A binder for this site on antibiotic biosynthesis monooxygenase, from Actinomycetota, faces mixed chemistry. Helices display nonpolar side chains right beside acidic ones, and a neighboring strand offers backbone groups that need hydrogen-bond partners when water is displaced. The binder here is a nanobody. All structures and effects on binding described below come from a structure prediction model, not from experiments.

Target sequence: MATSLYARIHARPGHEQAVANLLATLAPAVQSEPGNLAFEPWRETDSAGTFFVYEVYADDEAFAAHLAAPHCEEFNTALAEHVTGGKSELTTLDALLETA

Starting nanobody: QVQLVETGGGLVQAGGSLRLSCAASGNIFSAYLIGWFRQAPGKQRELVAAIKADGRELYADSVKGRFTISRDNTKGSVYLQMNSLKPEDTAVYYCAAIFLYHGQGYEAYWGRGTQVTVSS

Co-folded model of the target and the binder:
Amino acid sequence: MATSLYARIHARPGHEQAVANLLATLAPAVQSEPGNLAFEPWRETDSAGTFFVYEVYADDEAFAAHLAAPHCEEFNTALAEHVTGGKSELTTLDALLETA
Amino acid sequence: QVQLVETGGGLVQAGGSLRLSCAASGNIFSAYLIGWFRQAPGKQRELVAAIKADGRELYADSVKGRFTISRDNTKGSVYLQMNSLKPEDTAVYYCAAIFLYHGQGYEAYWGRGTQVTVSS
């Protein structure tokens, strides 16, 4: 059914604003994807270089389309020089609560 | 590293059939998804059909019942059988392999694409 995940992004020291700007550009593009149900970027209050994004896609087809989207390719290419490890960290989620 | 090469595109009349082939160099069995995307002029790439690592097949609603994806694990090849073709199926078709790395990023490998043109 729905594909839920979160992303963690660890900006290199001094690159925090560059990462924030890249996320600000990416968010409207992802939110315009027909199958995106949530794309919610956050910055940790007490860690200026740590970003978190909660994402939900309608199904596996929608998530596959998201991963293949040109705006995602552009973001990941630009992101690489600004983050430790060279890319965001994705963790898929299973729903904890089942609907009756 | 993975390299993908598509073949089988061409010109076909509406209602006709084509079979696309994708030859992969490298191990694609662990891919989150291996399959076919297409891009018509002026449009974004969209999923057509794919096989997930767990063996589940995905199809875009617009092709369900008409297209069938399959793979040959011994040859490392992926196929798309396209039946009952319509003019709106006209696009460049790309083979793609997408890998998700547990708790980390992803990588996508793309072929150069093969043109499919469906005349009315």

Residues are numbered sequentially along each chain, not by an antibody scheme. Each mutant is compared with the reference, the best design up to that point, which is initially the starting nanobody.

The first mutant carries I98Y and L100P in CDR3, where I98 rests on the target's L67 and L100 on its F63. The result is a large predicted loss. No reliable binding geometry emerges. Tyrosine may crowd the helix, or proline may distort the loop, and the pair cannot be separated here.

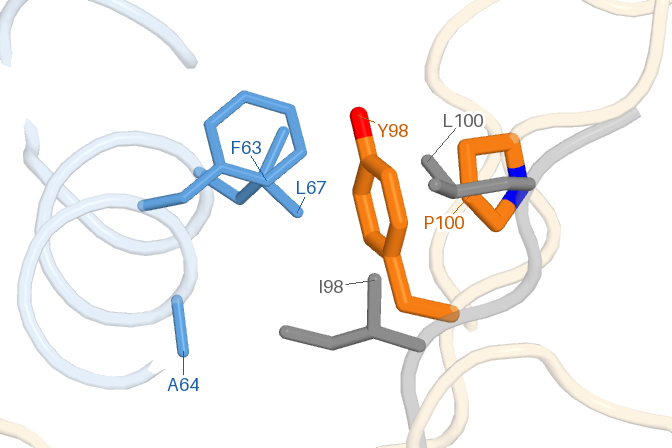
I98Y and L100P near target F63, A64 and L67, with old side chains gray, new ones orange and target residues blue. Each close-up shows one of several predicted models, with close polar atoms joined by dashes; the description keeps to bonds found in a majority of the models.

G103K and Y106T also alter CDR3. G103 forms a backbone hydrogen bond with target L90, while Y106 lies against target L67 and L90 and hydrogen-bonds to N76. The calculation disfavors this mutant and cannot place it with confidence. Threonine is probably too short to bridge helix and strand as tyrosine does, though the lysine may contribute.

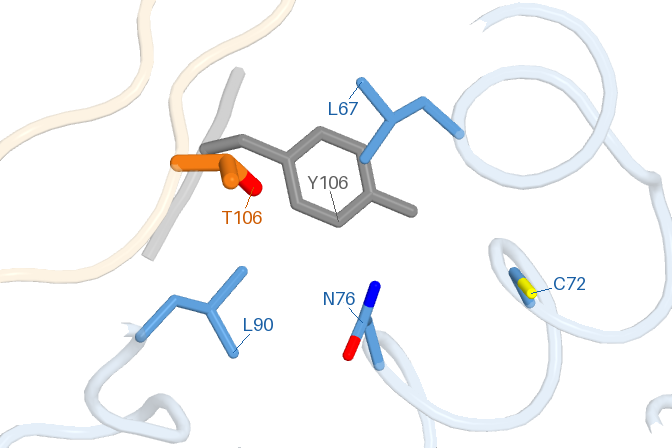
Y106T with target L67, C72, N76 and L90.

L100I and H102I replace the leucine on target F63 and a CDR3 histidine that grazes target L90. Predicted binding is essentially unchanged, so the reference stays. I100 still meets F63, and I102 only brushes L90 and T91, suggesting that the extra nonpolar surface finds little to cover.

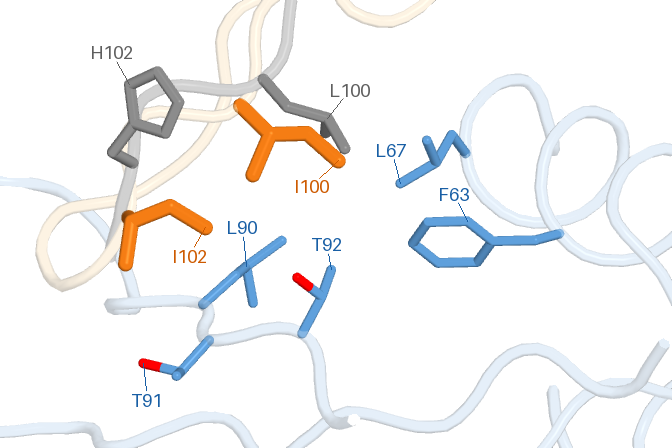
L100I and H102I beside target F63, L67, L90, T91 and T92.

H102N changes the same lightly engaged histidine, and Y106G removes the ring that reaches target L67, L90 and N76. A predicted loss follows, with no dependable model of the complex. Both mutants lacking Y106 fall behind, which points to that tyrosine, although each carries a second mutation.

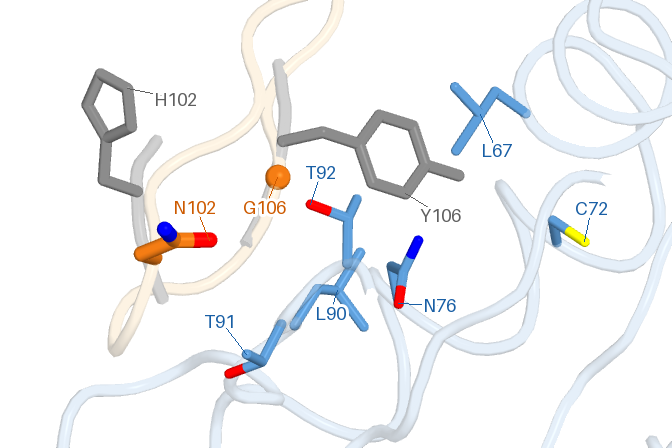
Y106G and H102N among target L67, N76, L90 and T91.

Y32M replaces the CDR1 ring lying on target F63 and L67, while G103V adds a branched side chain where the binder's backbone meets target L90. The pair is disfavored by the calculation. Its placement is uncertain, so contacts offer no explanation, but flexible methionine may cover the helix less well than a flat ring.

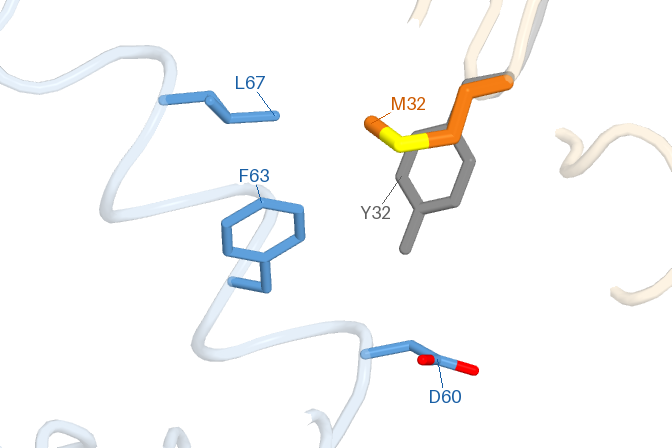
Y32M facing target D60, F63 and L67.

In the mutant with L100Y and G103S, the old residues contact target F63 and the backbone of target L90, respectively. This brings a predicted loss, and the binding geometry is unresolved. Tyrosine could be too bulky for a position that accepts leucine and isoleucine, but its effect is not isolated.

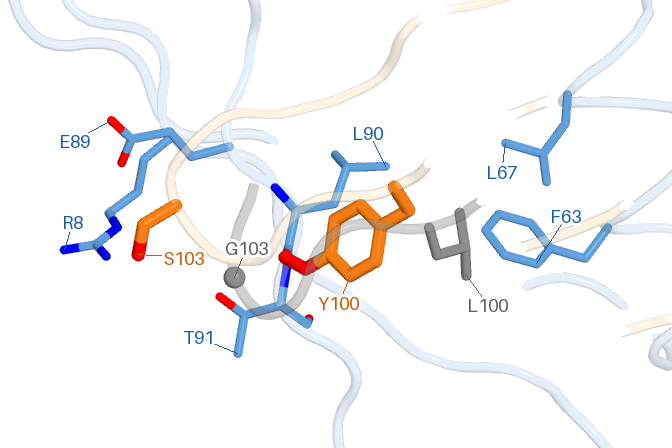
L100Y and G103S with target F63, L67, E89, L90 and T91.

G103R and Q104K put two positive charges in CDR3, at the glycine bonded to target L90 and a glutamine that skims target S88, E89 and L90. The calculation has no clear preference, and neither mutation is kept. Both R103 and K104 make backbone hydrogen bonds with L90. Because this pairing uses the main chain, it apparently accommodates even a long side chain at position 103.

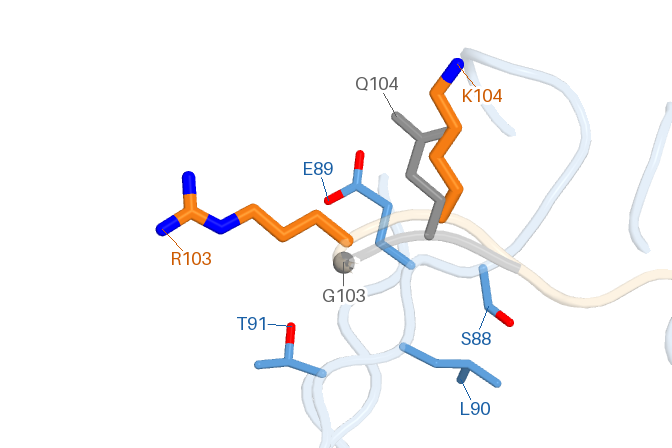
G103R and Q104K along target S88, E89, L90 and T91.

R56D reverses the charge of a CDR2 residue that forms a salt bridge with target D60, and G103N again changes the partner of target L90. The mutant comes out about level with the reference, which is retained. D56 has no lasting contact, while N103 keeps the backbone bond and adds a hydrogen bond to target T91. Either the salt bridge matters little or the new bond offsets its removal.

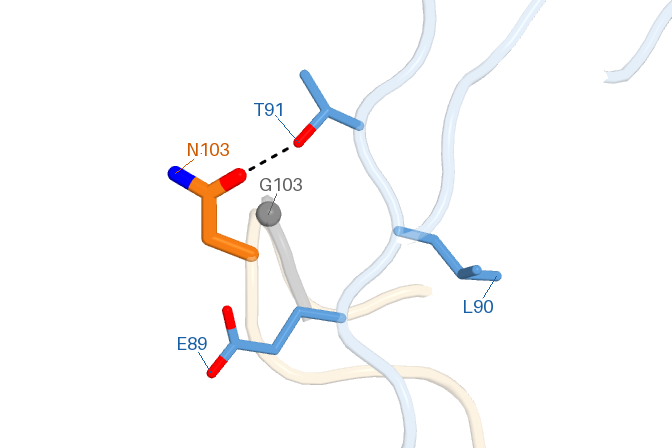
G103N next to target E89, L90 and T91.

L58Y enlarges a CDR2 residue resting on target D60, and G105R replaces a CDR3 glycine that lightly touches target K87 through L90. The outcome is a predicted loss. With no trustworthy geometry to inspect, crowding by either larger side chain remains only a possibility.

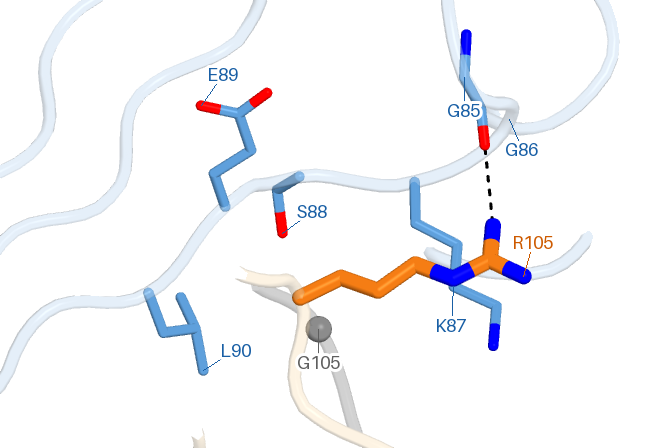
G105R beside the target stretch from G85 to L90.

K52M and L58I alter two CDR2 residues that lie against target D60, with K52 also forming a salt bridge to it. The calculation favors this mutant, and it becomes the reference. M52 stays on D60 without the charge, and I58 reaches both D60 and target E61. An exposed salt bridge often yields little once the cost of shedding water is paid, so nonpolar packing may serve better here, though either mutation could be responsible.

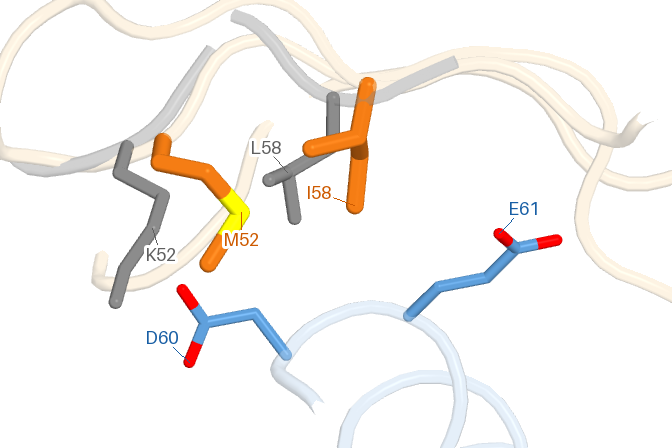
L58I and K52M against target D60 and E61.

On this background, I58V shortens the side chain on target D60 and E61, and G105R replaces the glycine skimming target K87, S88 and L90. The mutant is disfavored by the calculation and has no well-defined placement. G105R is common to two predicted losses, hinting that the loop needs glycine's small size or flexibility, but position 58 changes in both.

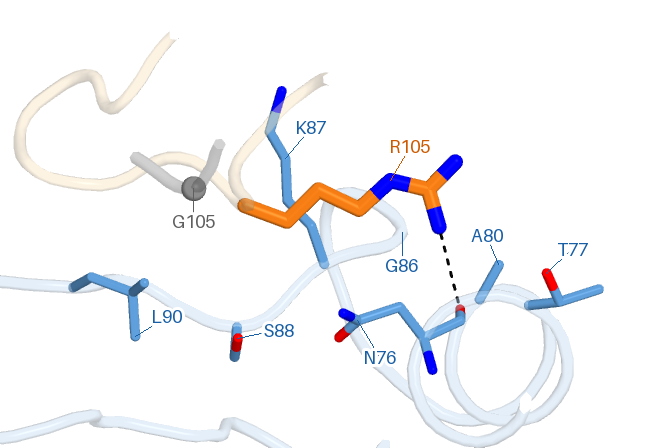
G105R with target N76, T77, A80, K87, S88 and L90.

I98V trims a carbon from the residue on target L67, and E107V removes a CDR3 carboxylate that pairs with target K87. Together they produce a large predicted loss. The complex cannot be modelled reliably, plausibly because a nonpolar anchor and a charge pair are weakened at once.

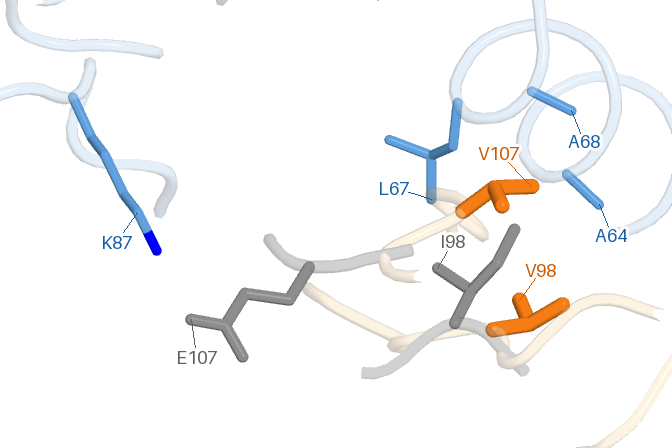
I98V and E107V laid onto the earlier design's pose, near target A64, L67, A68 and K87.

I58L restores leucine where isoleucine touches target D60 and E61, and H102P replaces a histidine that now sits on target T91. Predicted binding hardly moves, and the reference stands. L58 contacts only D60, P102 grazes target L90, and binder L33 leaves target A64. These contacts seem dispensable, and the tolerance of leucine suggests that K52M accounts for much of the earlier predicted gain.

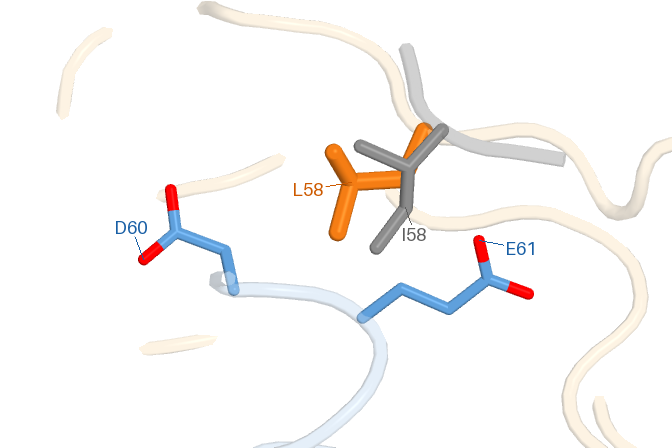
I58L beside target D60 and E61.

E107D shortens the acid paired with target K87, while A108V enlarges a CDR3 neighbor that has no consistent target contact. A large predicted gain makes this the new reference. D107 keeps the salt bridge, V108 brushes target L67, and target A64 gains a contact with binder I98 while losing one with binder L33. These modest shifts do not fully explain the size of the effect. The shorter acid and branched valine may together settle the loop against the helix.

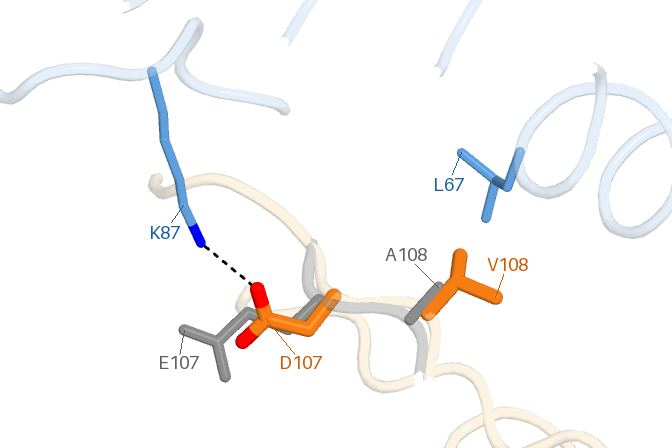
E107D and A108V with target L67 and K87.

Y32W is paired with I58L. In the current reference, Y32 hydrogen-bonds to target D60 and lies on F63, and I58 rests on target E61. The mutant is favored by the calculation, and both mutations are carried forward. W32 spreads over target D60, F63, A64 and L67, while L58 keeps the E61 contact. The broader ring is the likelier cause, since I58L also appears in a neutral mutant, but it is not tested alone.

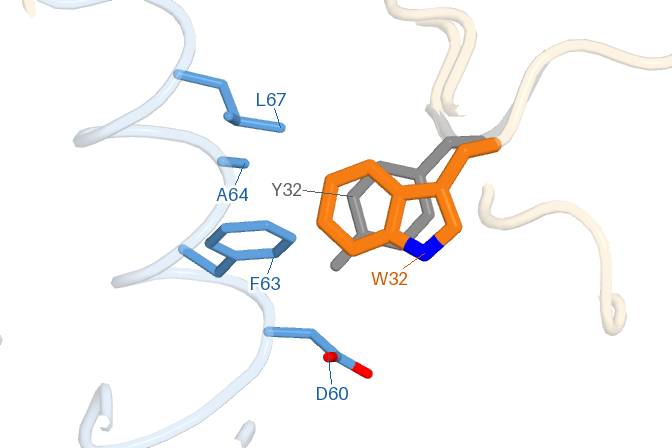
Y32W against target D60, F63, A64 and L67.

L58Q and Y59R change adjacent CDR2 residues, the leucine resting on target E61 and a tyrosine that only grazes it. The calculation returns a predicted loss. Q58 and R59 each make just glancing contact with E61, so the leucine's packing appears to be given up without a salt bridge from the arginine in return.

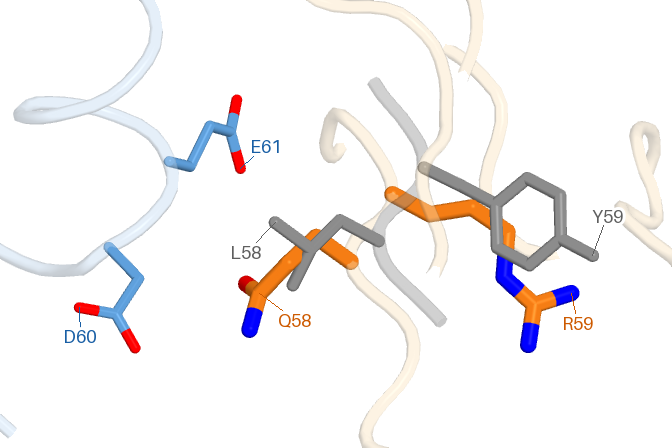
L58Q and Y59R near target D60 and E61.

The best design overall carries Y32W, K52M, E107D and A108V, with position 58 back at its original leucine. It represents a large predicted gain over the start, and its interface is modelled with confidence.

Final nanobody: QVQLVETGGGLVQAGGSLRLSCAASGNIFSAWLIGWFRQAPGKQRELVAAIMADGRELYADSVKGRFTISRDNTKGSVYLQMNSLKPEDTAVYYCAAIFLYHGQGYDVYWGRGTQVTVSS

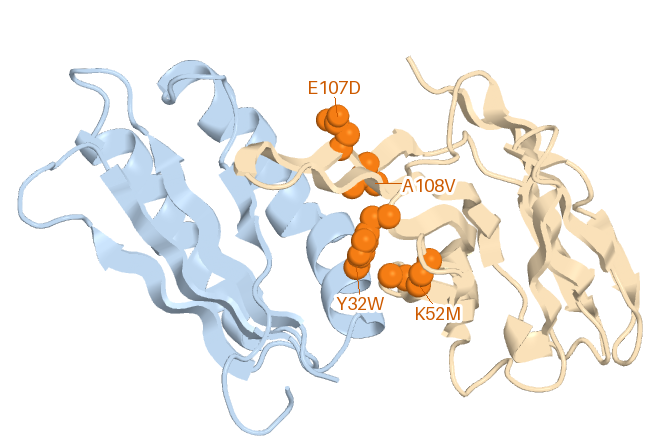
The whole final complex, with the target pale blue, the binder pale orange and side chains that differ from the start as orange spheres.

Against this target, the predictions favor nonpolar cover for the helical face formed by F63, A64, L67 and A68. The binder supplies it with a broad aromatic ring at position 32, isoleucine at 98, and framework F37 and W110. Binder Y106 links that face to target L90 and N76. Around the target's acidic D60 and E61, the favored binder residues are methionine at 52 and leucine or isoleucine at 58, alongside L47 and an R56 salt bridge that may be replaceable.

At the target's strand, the predictions favor designs that keep backbone hydrogen bonding to L90, made through binder positions 103 and 104, with some freedom of side chain from 102 to 104. Target K87 is best met by binder D107, accompanied by V108. Judging from paired mutations, the binder changes to avoid are shrinking Y106, replacing I98, placing proline or tyrosine at 100, methionine at 32 or arginine at 105, removing the acid at 107, and making position 58 polar.